# Interface substitutions in a minibinder against a Methanocella KaiC domain

The starting design is a 65-residue minibinder modelled with two helices and an N-terminal loop against its target, the KaiC domain of a RecA-superfamily ATPase from Methanocella. All structures and binding effects described here are computed, not measured.

Target: MGESKVESLFNNDDRPQAIEKGRLPTGIDILDRNISGGLPVGALVYFSADPKSMPEVFLYELSTPRKTYYITTHKSPRYIKRNMDELDFKCDNVEFIDLHHEYYNKLLSASSDRNVAAKKLVAYIIGWLDGLKKKKDRGFTIVFDSFSFFVELGIDIDTLKRLLDEVYEVINEKDSICYLMMVKGMHHESVENCLQYWCDVIFDIDIERKGDKIANKLALPKIRGMTPVTDYIKFKVTDRITIDTSRDIA

Starting design: SGKNMFSEQELEEFRQEIQAVLDAAKANPDNEELWDEYEDLAMIYAEMLRINKQDEEKARRRAAQ

The binder's loop places Met5 and Phe6 beside target Lys119, while helix 1 pairs glutamates with target Lys119 and Lys120. Helix 2 lays Met43, Ile44 and Ile51 over target Ala123, Tyr124 and Ile126, flanked by salt bridges. Residues numbered above 65 always belong to the target. Each trial modifies the incumbent, the best design so far.

## Trial 1: Phe6Tyr, Ile51Gln, Asp55Glu

Tyrosine in place of Phe6, glutamine in place of Ile51 and glutamate in place of Asp55 give a poorer predicted binder. In the incumbent, Phe6 and Ile51 share target Ala123, and Asp55 pairs with Arg162. The variant cannot be placed reliably, so added polarity at nonpolar contacts is only a possible cause.

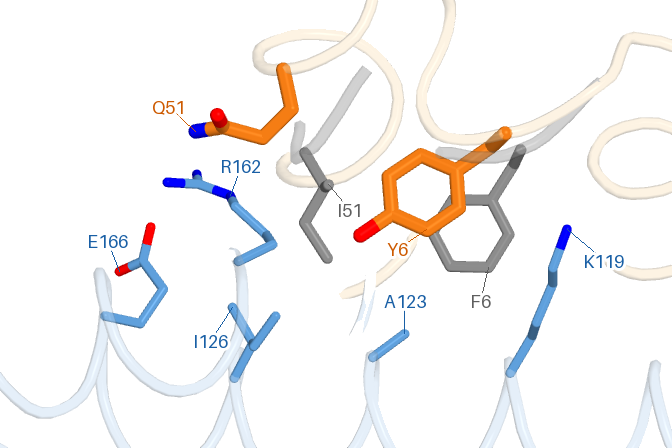
Ile51Gln and Phe6Tyr near target Lys119, Ala123 and Ile126, with old side chains gray, new ones orange and target residues blue. In every panel, a dashed line is a polar contact in that particular model; the text goes by what most predictions agree on, which may be fewer bonds.

## Trial 2: Ile44Trp, Glu47Ser

Tryptophan in place of Ile44 with serine in place of Glu47 is predicted to be harmful. These helix 2 positions originally meet target Tyr124 and Gly127. No dependable pose emerges, though the indole may be too bulky for this interface.

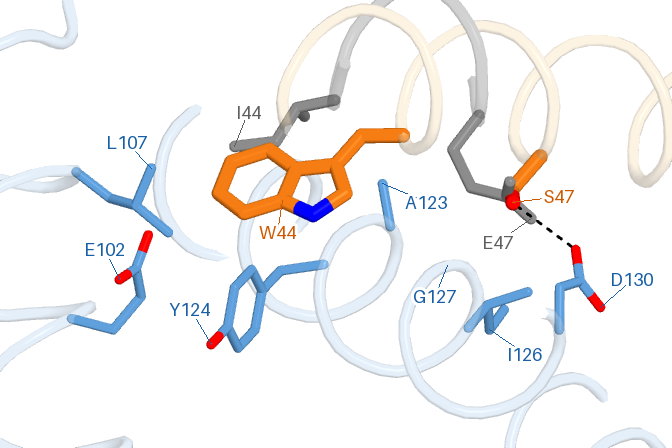
Ile44Trp and Glu47Ser beside target Tyr124 and Gly127.

## Trial 3: Leu41Tyr, Arg50Lys

Tyrosine in place of Leu41 and lysine in place of Arg50 give a far better predicted binder, which becomes the incumbent. Leu41, on helix 2, has no lasting target contact, whereas tyrosine lies against Lys106 and Ala110 and hydrogen-bonds to the Lys106 backbone. Lys50 keeps the salt bridge to target Asp130 but loses arginine's packing. The tyrosine's reach plausibly explains the gain, although neither substitution is tested alone.

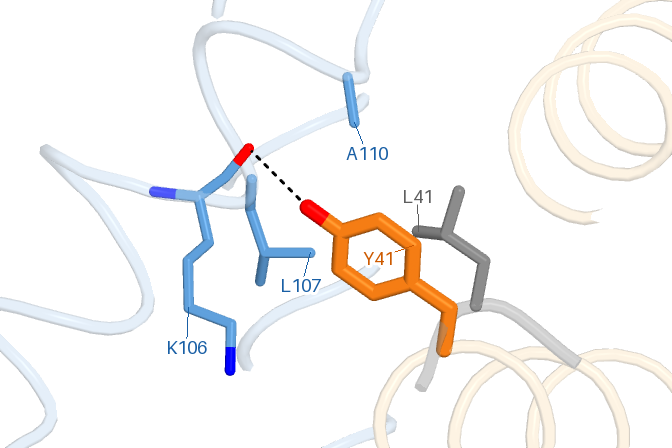
Leu41Tyr beside target Lys106, Leu107 and Ala110.

## Trial 4: Glu10Arg, Glu13Asp

With arginine in place of Glu10 and aspartate in place of Glu13, the predicted effect is strongly negative. On the incumbent's helix 1, Glu10 touches target Val116 and pairs with Lys119, while Glu13 hydrogen-bonds to Ser112. The variant's pose is uncertain, but charge reversal beside Lys119 could turn attraction into repulsion.

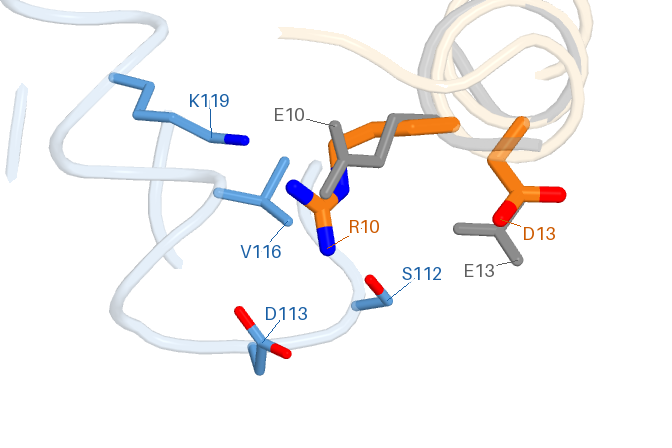
Glu10Arg and Glu13Asp laid onto the incumbent's pose, near target Ser112 and Lys119.

## Trial 5: Asp40Ile, Ile44Glu

Isoleucine in place of Asp40 and glutamate in place of Ile44 make a much poorer predicted binder. Asp40 pairs with target Lys106 in the incumbent, and Ile44 nestles among Leu107, Lys120 and Tyr124. Burying a carboxylate there is probably costly, though no trustworthy pose confirms this.

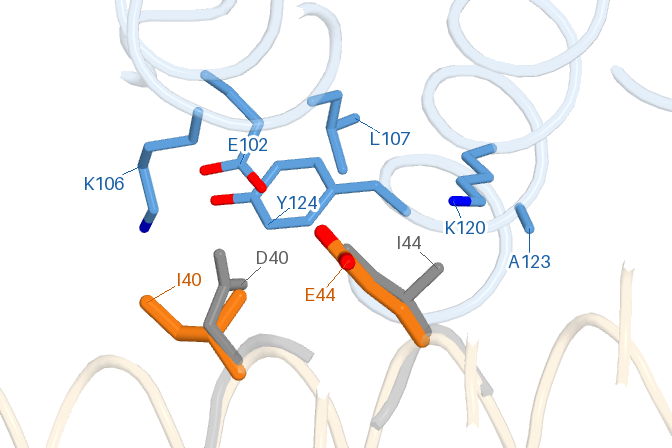
Ile44Glu and Asp40Ile laid onto the incumbent's pose, near target Lys106, Leu107 and Tyr124.

## Trial 6: Asp40Thr, Met43Gly, Glu47Ala

Threonine in place of Asp40, glycine in place of Met43 and alanine in place of Glu47 are together predicted to be harmful. Thr40 keeps target Tyr124 without the Lys106 salt bridge, and Ala47 keeps only Ala123. Glycine gives up methionine's packing against Tyr124 and Gly127 and may also loosen helix 2.

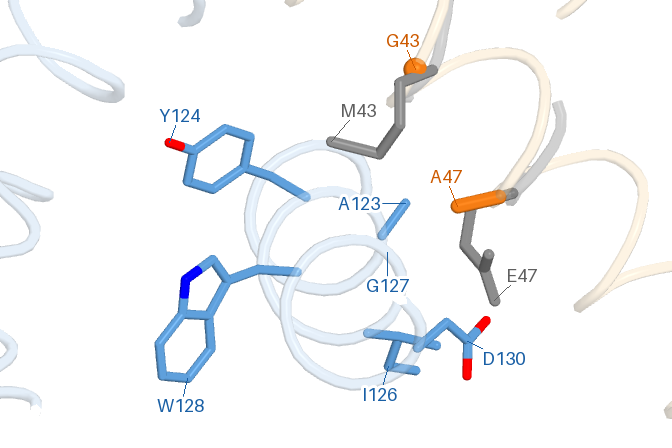
Glu47Ala and Met43Gly facing target Ala123, Tyr124 and Gly127.

## Trial 7: Met5Ile, Met43Leu, Glu47Ser

The predicted effect of isoleucine in place of Met5, leucine in place of Met43 and serine in place of Glu47 is negative. Ile5 loses target Val122, Leu43 retains methionine's partners, and Ser47 hydrogen-bonds to the Ala123 backbone but leaves Ile126 and Gly127. Binder Tyr41 also stops packing against Lys106 and Ala110, so scattered losses may outweigh the new polar contacts.

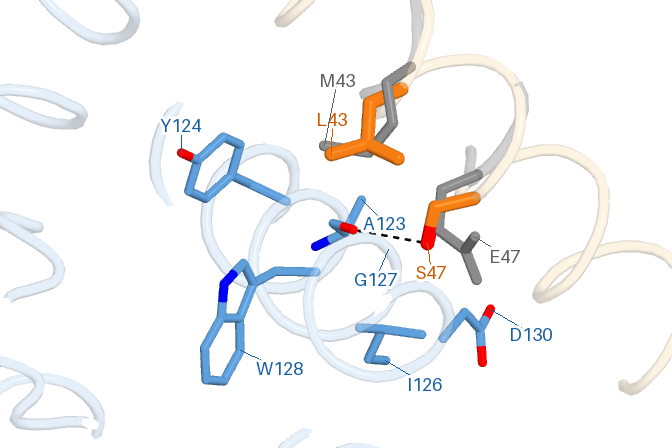
Glu47Ser and Met43Leu beside target Ala123, Tyr124 and Gly127.

## Trial 8: Asp40Leu, Glu47His

Leucine in place of Asp40 with histidine in place of Glu47 yields a poorer predicted binder. Leu40 touches target Lys106 and Tyr124 but cannot form a salt bridge. His47 keeps Gly127 while losing Ala123 and Ile126, suggesting that its ring fits poorly against the target helix.

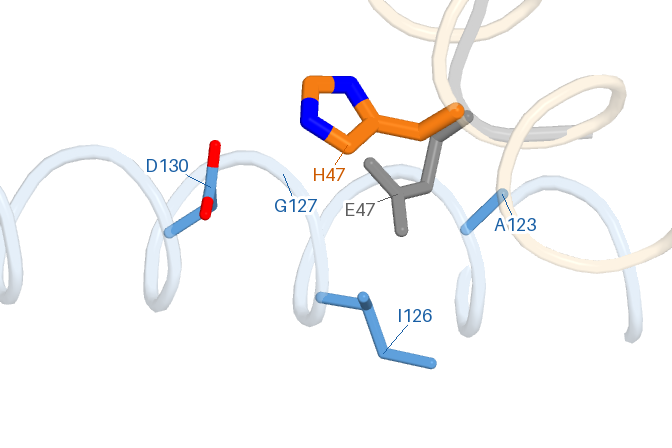
Glu47His near target Ala123, Ile126 and Gly127.

## Trial 9: Phe6Asp, Asp55Gln

Aspartate in place of Phe6 with glutamine in place of Asp55 is predicted to be very harmful. Phe6 rests against target Lys119 and Lys120, whereas Asp6 finds no stable partner. Gln55 trades the Arg162 salt bridge for hydrogen bonds to Lys119, Asp156 and Thr159. The binder shifts and Met5 releases Lys119 and Val122, consistent with the loop needing a hydrophobic anchor.

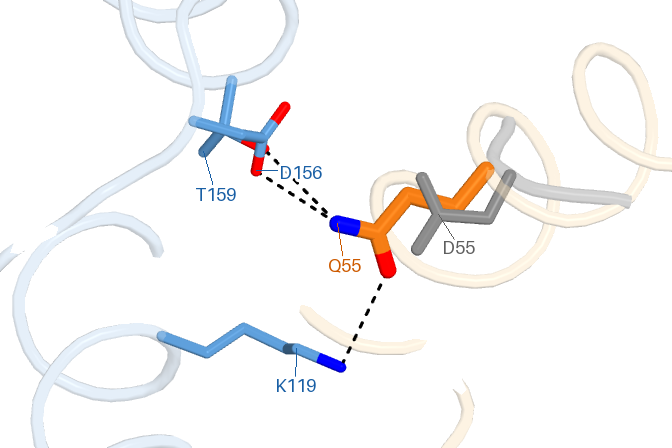
Asp55Gln near target Lys119, Asp156 and Thr159, with the old binder laid onto the new pose.

## Trial 10: Phe6Glu, Glu47Asp

For glutamate in place of Phe6 and aspartate in place of Glu47, the predicted effect is large and negative. The variant has no reliable pose. It lacks the ring that meets target Lys119 and Lys120 and retains an acid at the position nearest Asp130, either of which could contribute.

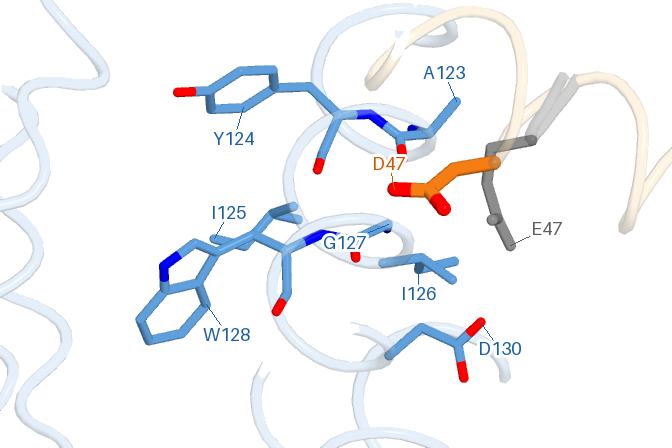
Glu47Asp laid onto the incumbent's pose, near target Gly127 and Asp130.

## Trial 11: Asp40Thr, Glu47Ala

Threonine in place of Asp40 with alanine in place of Glu47 is predicted to be helpful, and both are carried forward. The old acids sit near target Glu102 and Asp130, respectively, and their neutral replacements still touch Tyr124 and Ala123. Binder Lys50 gains a salt bridge to Glu166, and Ile51 regains Ile126. Relief of repulsion may offset the salt bridge and Tyr41 contacts lost at target Lys106. Trial 6 differs only by Gly43, which ties that setback to removing Met43.

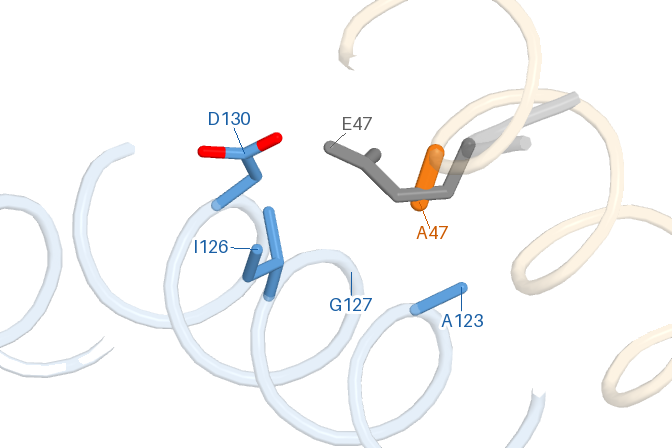
Glu47Ala beside target Ala123 and Asp130.

## Trial 12: Glu10Met, Ile51Glu

With methionine in place of Glu10 and glutamate in place of Ile51, the design is a poorer predicted binder. Met10 touches target Val116 and Lys119 but forfeits the salt bridge. Glu51 pairs with Arg162, yet loses Ala123 and approaches Glu166, so the new charge probably brings costs of its own.

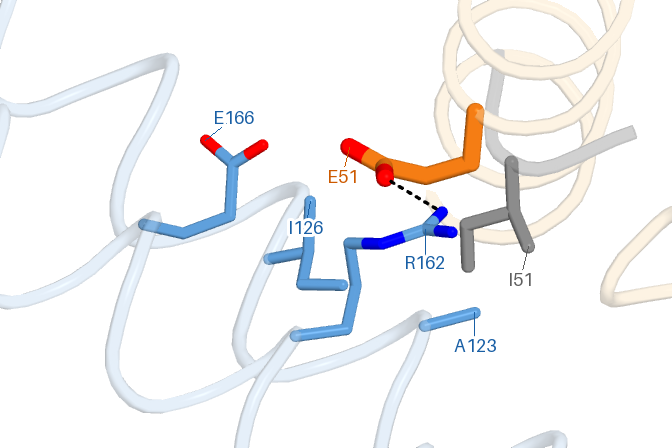
Ile51Glu among target Ile126, Arg162 and Glu166.

## Trial 13: Phe6Asn, Glu10Arg

Asparagine in place of Phe6 with arginine in place of Glu10 is predicted to be highly harmful. Both positions lose target Lys119, and Arg10 only grazes Val116. Binder Met5 also lets go of Lys119 and Thr159, suggesting that these neighbouring contacts depend on one another.

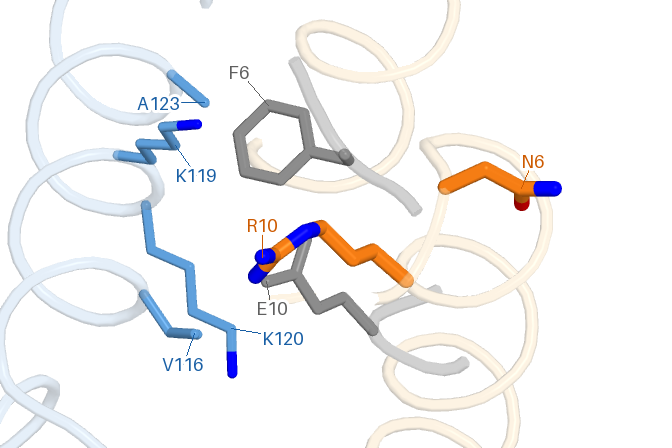
Glu10Arg and Phe6Asn near target Val116 and Lys119.

## Trial 14: Tyr41Gln, Ala47Arg, Gln54Asp

Glutamine in place of Tyr41, arginine in place of Ala47 and aspartate in place of Gln54 have a strongly negative predicted effect. Tyr41 only brushes the target in this incumbent, while Gln41 meets Ala110 and hydrogen-bonds to Lys120, so contacts there do not explain the decline. Arg47 exchanges Ala123 for Gly127, Asp54 loses faint contacts with Arg162 and Glu166, and binder Thr40 leaves Tyr124. Crowding by arginine is one possible cause.

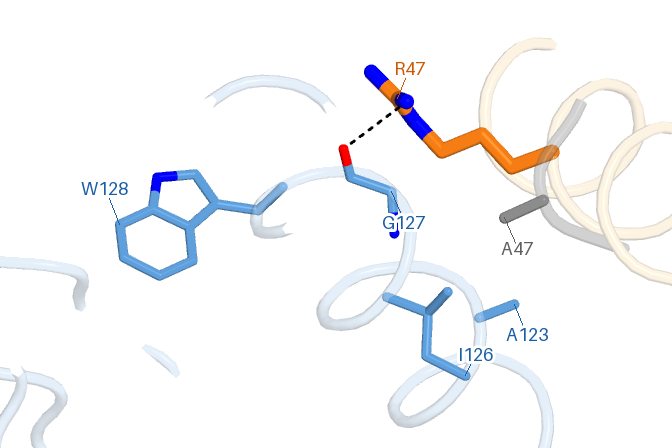
Ala47Arg facing target Ala123, Gly127 and Trp128.

## Trial 15: Ser7Thr, Glu17Ile, Ile44Val

With threonine in place of Ser7, isoleucine in place of Glu17 and valine in place of Ile44, the predicted effect is positive, and all three are kept. Loop position 7 has no persistent target contact either way. Ile17 exchanges a salt bridge with Lys120 for packing against Ala110, while Val44 keeps Tyr124 and adds Lys120. Binder Asp36 and Thr40 gain polar contacts to Lys106, although Asp36 also nears Glu102. The helices may seat more snugly, but the credit cannot be divided.

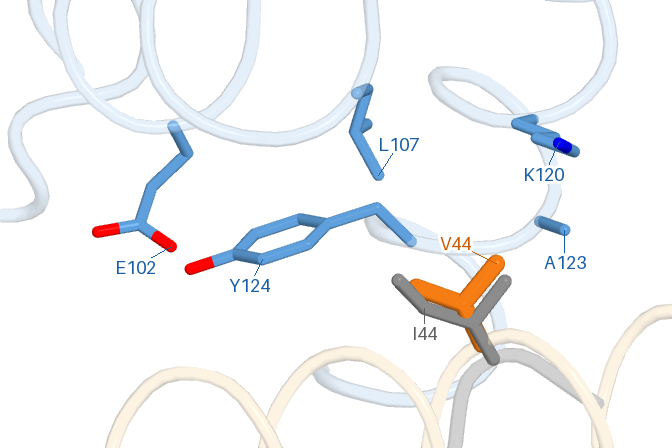
Ile44Val near target Leu107, Lys120 and Tyr124.

## The final design

The trial 15 variant is the best overall, a far better predicted binder than the start, with a confidently modelled interface. Its new residues are Thr7, Ile17, Thr40, Tyr41, Val44, Ala47 and Lys50.

Final design: SGKNMFTEQELEEFRQIIQAVLDAAKANPDNEELWDEYETYAMVYAAMLKINKQDEEKARRRAAQ

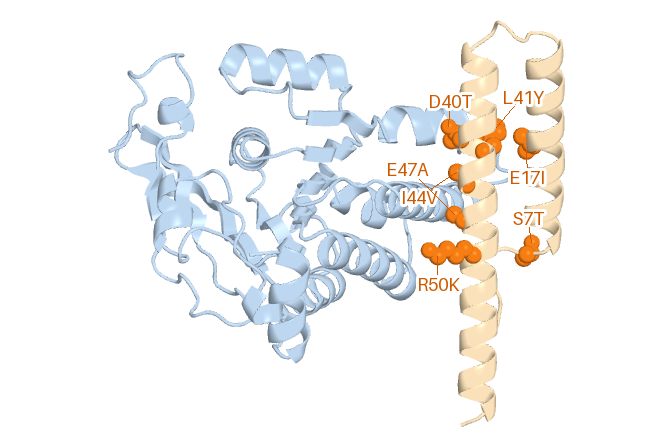
The final complex, with the target pale blue, the binder pale orange and side chains that differ from the start as orange spheres.

## What the target wants from a binder

The predictions favor a close-fitting nonpolar face over target Ala123, Tyr124, Ile126 and Gly127, supplied by binder Met43, Val44, Ala47 and Ile51. Only the advantage of methionine over glycine at 43 is isolated; the other preferences are inferred from grouped substitutions.

Around target Lys106 and Ala110, they favor a small neutral hydrogen-bonding residue at binder position 40, tyrosine at 41 and a hydrophobic residue at 17. Target Lys119 is best served by Met5 and Phe6 for packing and Glu10 for charge pairing. Along helix 2, Lys50 complements target Asp130 and Glu166, and Asp55 complements Arg162.

The predictions disfavor designs with polar replacements at binder positions 6 or 51, loss of the acid at 10, glycine at 43, bulk or charge at 44, and large or acidic side chains at 47.